# Tuning an antibody Fv against a YgjP-like metallopeptidase

The starting design is an antibody Fv modelled against a YgjP-like metallopeptidase domain-containing protein from Methanomicrobia. All structures and binding effects here are computed, not measured.

Target: MHQLVLIDEGKPLRLYRSSFEMNRACVGRGRETFIRWYREHARTILENRINRYKDRFAVQPTDLKVLDLKYRWGSCSQDGTLNFHWKTILAPMTVVDYIVVHEMAHLIEHNHTPEFWDLVGTVLSDYEKRKEWLERNGKYLDI

Starting design: VH: QVQLQESGPGLVAPSQSLSITCTVSGFLSRFQRDNWVRQPPGKGLEWLGMIFGDGDALYNSALKSRLSISKDNSKSQVFLKMNSLHTDDTARYYCARTLKPSETYWGQGTTVTVSS VL: DIVLTQSPASLSASVGETVTITCRASGNILIALAWYQQKQGKSPQLLVYYASNLVDGVPSRFSGSGSGTQYSLKINSLQPDDFGSYYCQHLLRYPLTFGGGTKLEIK

Folding the sequences together gives this model.
Amino acid sequence: MHQLVLIDEGKPLRLYRSSFEMNRACVGRGRETFIRWYREHARTILENRINRYKDRFAVQPTDLKVLDLKYRWGSCSQDGTLNFHWKTILAPMTVVDYIVVHEMAHLIEHNHTPEFWDLVGTVLSDYEKRKEWLERNGKYLDI
Amino acid sequence: QVQLQESGPGLVAPSQSLSITCTVSGFLSRFQRDNWVRQPPGKGLEWLGMIFGDGDALYNSALKSRLSISKDNSKSQVFLKMNSLHTDDTARYYCARTLKPSETYWGQGTTVTVSS
Amino acid sequence: DIVLTQSPASLSASVGETVTITCRASGNILIALAWYQQKQGKSPQLLVYYASNLVDGVPSRFSGSGSGTQYSLKINSLQPDDFGSYYCQHLLRYPLTFGGGTKLEIK
Repeated sequence: MHQLVLIDEGKPLRLYRSSFEMNRACVGRGRETFIRWYREHARTILENRINRYKDRFAVQPTDLKVLDLKYRWGSCSQDGTLNFHWKTILAPMTVVDYIVVHEMAHLIEHNHTPEFWDLVGTVLSDYEKRKEWLERNGKYLDI
Repeated sequence: QVQLQESGPGLVAPSQSLSITCTVSGFLSRFQRDNWVRQPPGKGLEWLGMIFGDGDALYNSALKSRLSISKDNSKSQVFLKMNSLHTDDTARYYCARTLKPSETYWGQGTTVTVSS
Repeated sequence: DIVLTQSPASLSASVGETVTITCRASGNILIALAWYQQKQGKSPQLLVYYASNLVDGVPSRFSGSGSGTQYSLKINSLQPDDFGSYYCQHLLRYPLTFGGGTKLEIK
């Protein structure tokens, strides 16, 4: 959890030296300011997590999109685009990694077959624990 | 349209080093992968290694101790270096760029002969 | 490392015939298999990705099939332009090994 510091000039919100700095003019709309920051930065965060696992999958994504998905944390389209809900980055990073690895595995296995889960488990041996956390806590992820 | 062209030394003596440059024109992607593949005369294709868009490289395990792959994005170039050459390293060397599963583009290849 | 075994290593056929080339993987590669065609003196050209999907512009007389450890490339009604060498390559995990190749020659 980062501290929040108020500043008098500059961007509505930035992360600097492990603290969020919010412009005082935005304090009355603090939640909306954070949501905008997370939506704008989720792509970069997710790209970094994809890069962490890129050598574990020979088939690479063709593109990365951050969306407001209605019923899921992520998806993999047939052309190899990985899609993620922007709220994904509100989870612990170990759970974000699970979601990323899950969608990267769909580049090779489209269905949740035993082979799909074997592939996920080869990359993340504790994936079941991360999956369980998401099932229990995912609906509460919000700012 | 992506186009690749290899440029190499042609003839190299045994025990020396081989350096090949792949110049790539066209589309760039952060998810691109550039592969090196060789083909000895009359033989099949052998995957040598690849480099990711961010500069990390992976190698054929049998050749890893002798291979180095690098890139210069500002010049749109990918480099292959192989040390301690043997006559068995005589081959046509290709670079290939993969943008997505359906799109892999190959250079025409350059022949390298290792002979004294 | 996953080893790909192609068969036959060479094959003679006449124009108009149908041929099948096989590729066997030493481990499960799911659908992560590509087929390449290489004409004499030319670079390899991608024909099939994900085991069965044709690259745009590849004639429909080509078809790929298989999953797991067994894969095939079928060429119906061979044309003169189809003679050359064919290679499978897996794309599951590194290293991205190739099969030994199949040389398809005119009878």

Numbering is sequential along each chain. Antibody residues are marked HC (heavy chain) or LC (light chain), and unmarked residues belong to the target.

The Fv straddles the target loop from Phe57 to Asp63. On one side, the heavy chain forms salt bridges with Glu47 and Lys54 on the adjoining helix. On the other, the light chain rests against Ile108 and Glu115. Each variant is built from and compared with the baseline, the best design so far.

## HC G53A/D56N

HC Gly53 has no stable target contact, while HC Asp56 forms a salt bridge with Lys54. The modelled interaction is essentially unchanged, and the baseline stays. HC Ala53 adds no contact and HC Asn56 only grazes Lys54, suggesting that this salt bridge is dispensable.

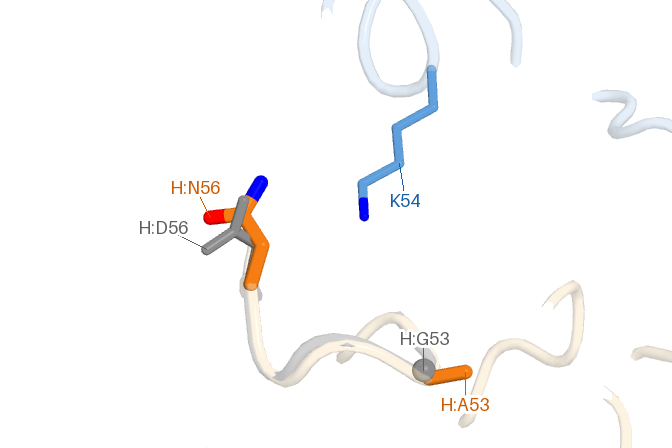
HC G53A/D56N with target Lys54, showing old side chains in gray, new ones in orange and target residues in blue. Dashes in these pictures mark polar contacts in a single prediction; the discussion ignores those that don't recur across predictions.

## HC S29L

HC Ser29, in CDR-H1, makes no lasting contact with the target. Leucine is predicted to destabilize the complex and is dropped. The variant has no reliable pose, and the contacts do not explain the loss.

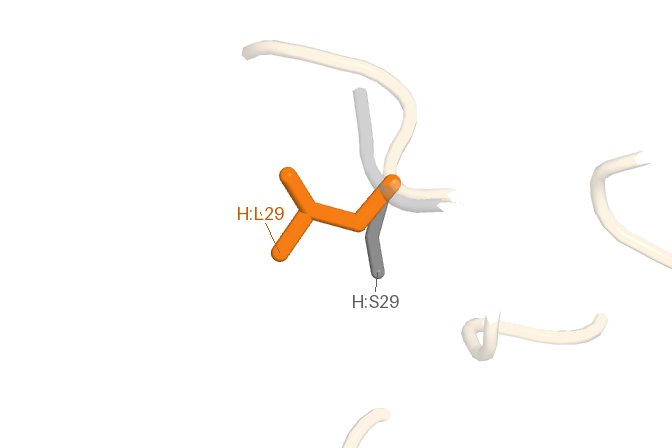
HC S29L, with no target residue near enough to draw.

## HC D54S

HC Asp54 supplies the other CDR-H2 salt bridge to Lys54. With serine, the modelled interaction gets much weaker, and the Fv cannot be placed confidently. A short, neutral side chain cannot pair charges with lysine, so this bridge probably matters more than its neighbor.

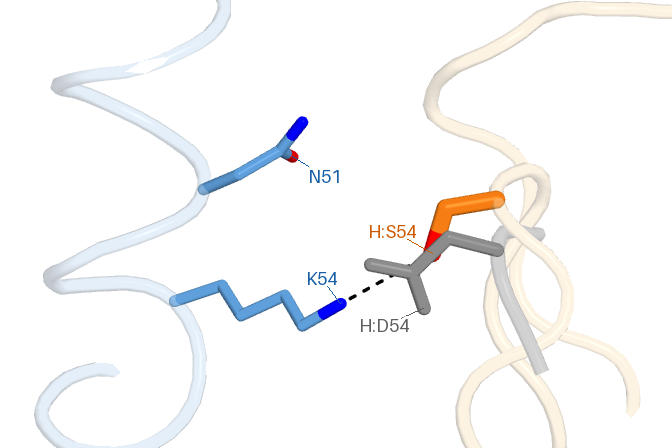
HC D54S with target Asn51 and Lys54.

## HC R33V and LC L30I/Y94L

HC Arg33 hydrogen-bonds to the Ala58 backbone and touches Gln60. LC Leu30 meets Ile108 and Glu115, and LC Tyr94 lies against Asp55 and Ala58. The variant is a far poorer predicted binder, with no settled pose. Losing a hydrogen-bond donor and an aromatic ring may loosen the hold on the loop, though the effects cannot be separated.

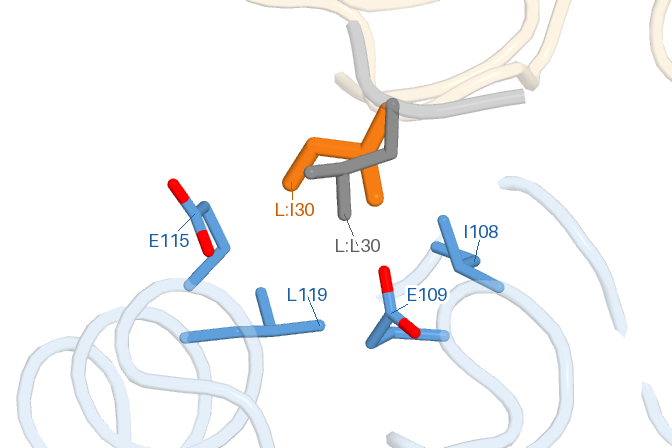
LC L30I, laid onto the earlier design's pose, with target Ile108, Glu109, Glu115 and Leu119.

## HC R30K/F31W/R33Q

In CDR-H1, HC Arg30 pairs with Glu47, HC Phe31 rests on Pro61, Asp63 and Leu64, and HC Arg33 contacts Ala58 and Gln60. These substitutions are predicted to stabilize the complex greatly, and the variant becomes the baseline.

HC Lys30 keeps the salt bridge, and HC Gln33 keeps the backbone hydrogen bond. HC Trp31 retains the old ring's contacts, reaches Glu47 and Ile50, and hydrogen-bonds to Asn51. Elsewhere, Gln60 gains contact with HC Phe52 and a hydrogen bond with LC Tyr94, while some packing against Asp55 and Thr62 is lost. The larger indole may help span helix and loop, but the gain belongs to the whole set.

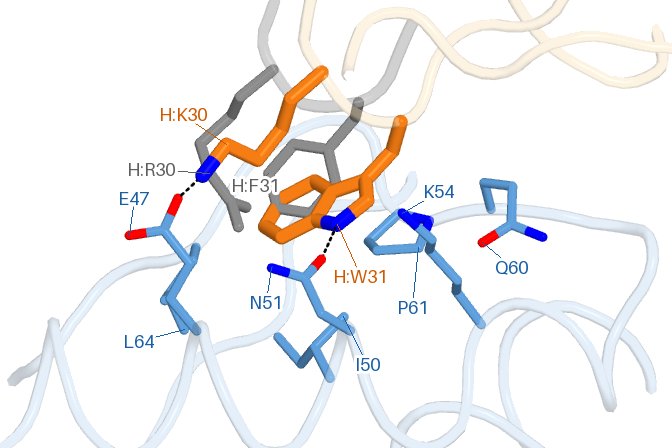
HC R30K/F31W with target Glu47, Ile50, Asn51, Lys54, Gln60, Pro61 and Leu64.

## HC F52Y/P101L and LC L92W

HC Phe52 lies against Lys54 and Gln60, and HC Pro101 against Val59. LC Leu92 touches Ile108 and shares a backbone hydrogen bond with Ala58. The modelled interaction weakens sharply, leaving no dependable pose. All three replacements are larger, so crowding is a plausible cause.

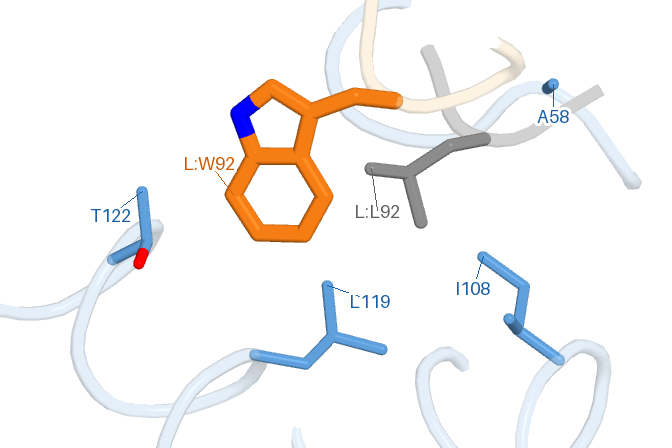
LC L92W with target Ala58, Ile108, Leu119 and Thr122.

## HC W31F/A57T

HC Trp31 spans the target's helix and loop, whereas HC Ala57 has no regular partner. Predicted binding holds about level, so the baseline is retained. HC Phe31 touches only Pro61 and Asp63, HC Thr57 adds no contact, and HC Lys100 regains Thr62. The smaller ring seems adequate here, which cautions against crediting tryptophan alone for the earlier gain.

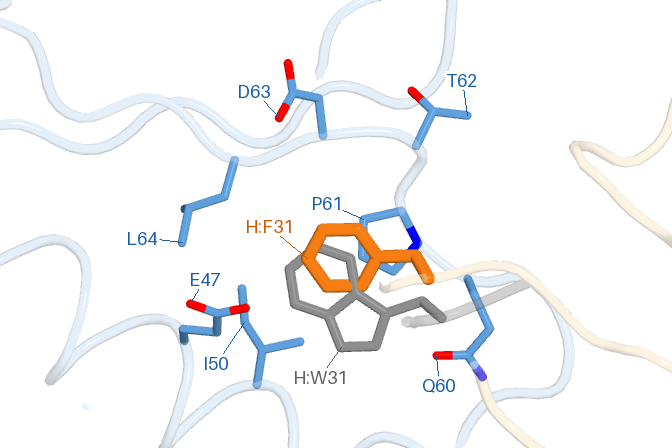
HC W31F with target Glu47, Ile50 and Gln60 through Leu64.

## HC F52L/D56N

HC Phe52 and HC Asp56 both engage Lys54, and the ring also meets Gln60. This pair is predicted to destabilize the complex severely, and no convincing pose emerges. Because HC D56N was tolerated in an earlier background, suspicion falls on losing the flat ring that supports two long target side chains.

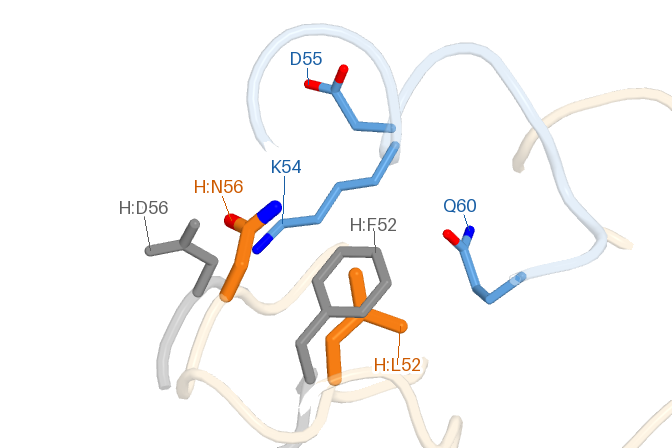
HC F52L/D56N with target Lys54, Asp55 and Gln60.

## HC W31V

HC Trp31 covers Glu47, Ile50, Pro61, Asp63 and Leu64 and hydrogen-bonds to Asn51. Valine makes a much poorer predicted binder. It touches only Thr62, and both the HC Lys30 salt bridge and the LC Tyr94 bond to Gln60 disappear. This surface apparently needs an aromatic face that a small branched side chain cannot supply.

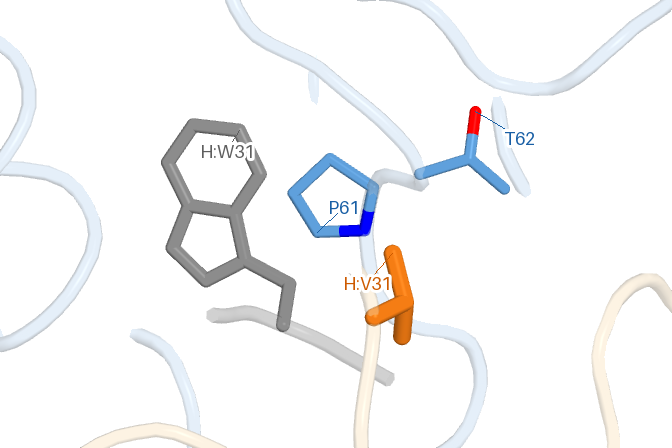
HC W31V, with the old binder laid onto the new pose, beside target Pro61 and Thr62.

## HC G53Y and LC R93F

HC Gly53 lacks a steady partner, and LC Arg93 only brushes Arg56 and Ala58. The modelled interaction gets stronger, and both substitutions enter the baseline.

LC Phe93 now rests on Leu119, while HC Tyr53 makes no consistent contact. Heavy-chain packing extends to Asp55 and Thr62, although HC Trp31 loses its bond to Asn51. Trading a positive charge near Arg56 for hydrophobic contact is a likely benefit, but an indirect contribution from the tyrosine remains possible.

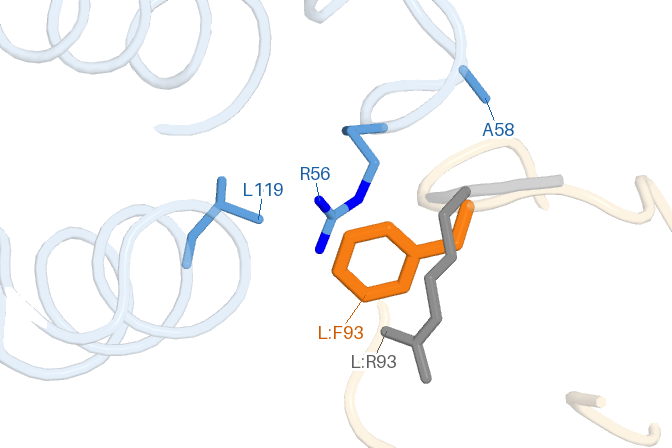
LC R93F with target Arg56, Ala58 and Leu119.

## HC S29L on the current baseline

HC Ser29 still has no stable target contact. This time leucine leaves predicted binding about the same, and it is not adopted. It skims Thr62 as neighboring contacts shift, restoring hydrogen bonds to Asn51 and Ala58. Its earlier penalty seems to depend on the surrounding sequence.

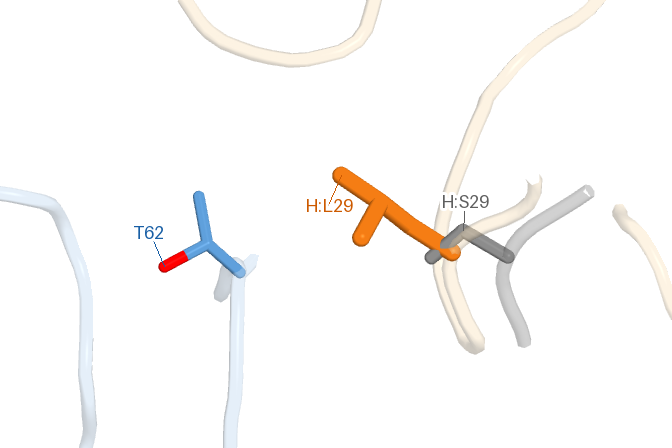
HC S29L with target Thr62.

## HC L58V and LC L91D/F93L

HC Leu58 contacts Asp55, LC Leu91 grazes Ala58 and Val59, and LC Phe93 meets Leu119. The result is a far poorer predicted binder. HC Val58 scarcely reaches Asp55, LC Leu93 loses Leu119, and LC Tyr94 loses its bond to Gln60. LC Asp91 sits against Val59, where placing a charge on a nonpolar surface may compound the lost packing.

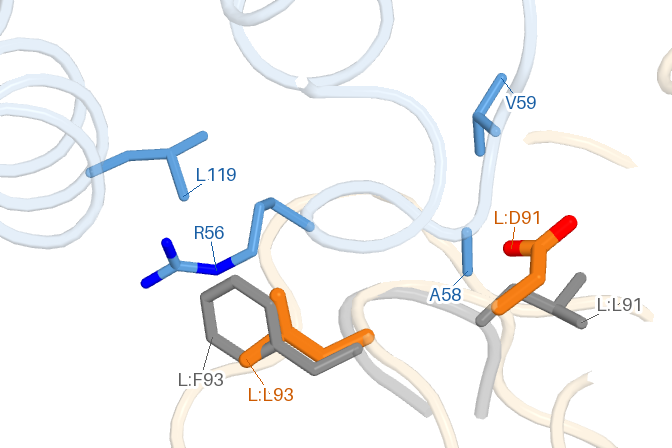
LC L91D/F93L with target Arg56, Ala58, Val59 and Leu119.

## HC W31F/Q33R and LC F93E

HC Trp31 covers Ile50 and Pro61 through Leu64, HC Gln33 touches Gln60, and LC Phe93 touches Leu119. Together the substitutions are predicted to destabilize the complex greatly.

HC Phe31 loses Ile50 and Thr62, LC Glu93 leaves Leu119, and the LC Leu92 backbone bond to Ala58 breaks. A hydrogen bond from HC Arg33 to Gln60 and new light-chain contacts around Ile108 evidently do not compensate. Since HC W31F was tolerated before, the charged replacements are likelier causes.

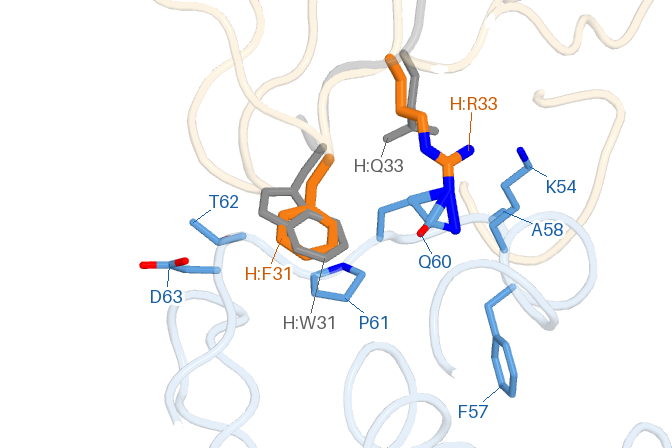
HC W31F/Q33R with target Lys54, Phe57, Ala58 and Gln60 through Asp63.

## HC F52D and LC L91K/L92S

HC Phe52 contacts Lys54, Asp55 and Gln60. LC Leu91 lightly touches Ala58 and Val59, and LC Leu92 holds Ala58 and Ile108. The modelled interaction becomes far weaker, with no trustworthy pose. Lost hydrophobic packing and a new negative charge near Asp55 could both contribute.

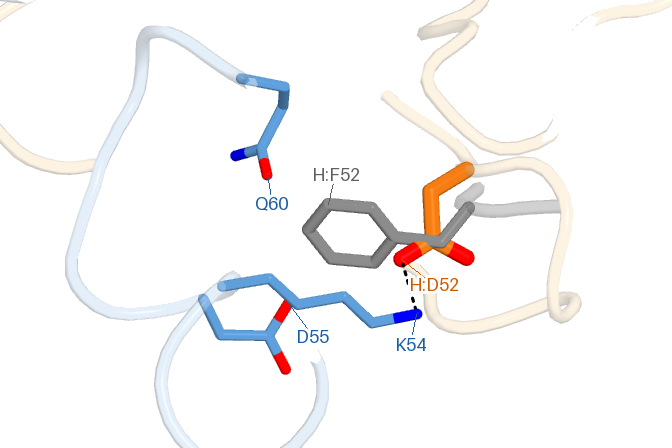
HC F52D with target Lys54, Asp55 and Gln60.

## LC L91Y

LC Leu91, in CDR-L3, makes only glancing contact with Ala58 and Val59. Tyrosine gives a better predicted binder, which becomes the baseline. Its ring settles against Val59, and this single substitution earns the credit. Aspartate also reached Val59 in a much poorer variant, so the benefit probably comes from a broad, uncharged surface.

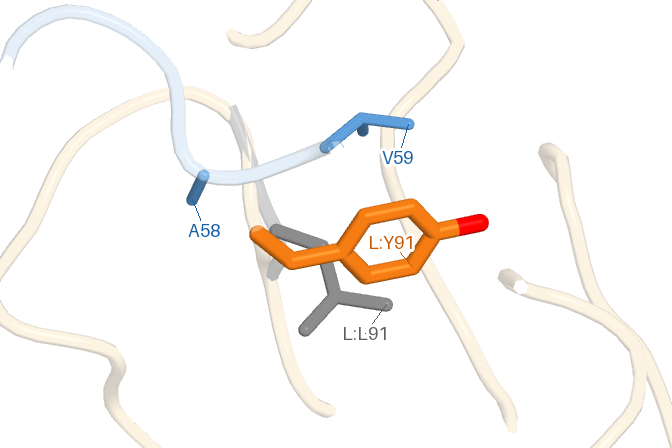
LC L91Y with target Ala58 and Val59.

## LC L92N/Y94V

LC Leu92 engages Ala58 and Ile108, while LC Tyr94 lies along Asp55, Phe57 and Ala58 and hydrogen-bonds to Gln60. The pair is predicted to destabilize the complex heavily, and the pose becomes uncertain. Valine lacks tyrosine's reach and hydroxyl, and polar asparagine probably suits Ile108 poorly. Either could be responsible.

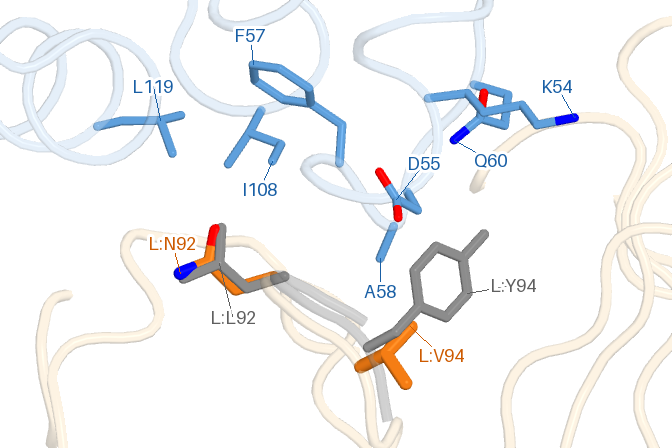
LC L92N/Y94V with target Lys54, Asp55, Phe57, Ala58, Gln60, Ile108 and Leu119.

## The design with HC R30K/F31W/R33Q/G53Y and LC L91Y/R93F

This combination is the best overall. It is a far better predicted binder than the starting design, and its interface is modelled with confidence.

Final design: VH: QVQLQESGPGLVAPSQSLSITCTVSGFLSKWQQDNWVRQPPGKGLEWLGMIFYDGDALYNSALKSRLSISKDNSKSQVFLKMNSLHTDDTARYYCARTLKPSETYWGQGTTVTVSS VL: DIVLTQSPASLSASVGETVTITCRASGNILIALAWYQQKQGKSPQLLVYYASNLVDGVPSRFSGSGSGTQYSLKINSLQPDDFGSYYCQHYLFYPLTFGGGTKLEIK

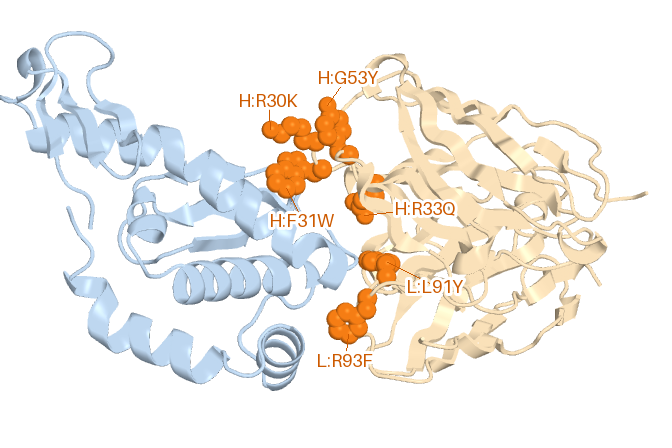
The final complex, with the target pale blue, the binder pale orange and side chains that differ from the start as orange spheres.

## What this target wants from a binder

The predictions favor aromatic side chains around the target loop: tryptophan at HC 31 against Ile50 and Pro61 (phenylalanine can suffice), phenylalanine at HC 52 against Lys54 and Gln60, and tyrosine at LC 91 against Val59. They also favor a negative charge at HC 54 facing Lys54, while the charge at HC 56 appears optional.

Grouped substitutions, which give less direct evidence, support LC Phe93 on Leu119, LC Tyr94 bonded to Gln60, and LC Leu92 on Ile108. They likewise support HC Lys30 facing Glu47 and HC Gln33 beside Gln60.

The models argue against shrinking HC 31 to valine, replacing HC Asp54 with serine, removing the rings at HC 52, LC 93 or LC 94, and putting charged or small polar side chains at LC 91 through 93.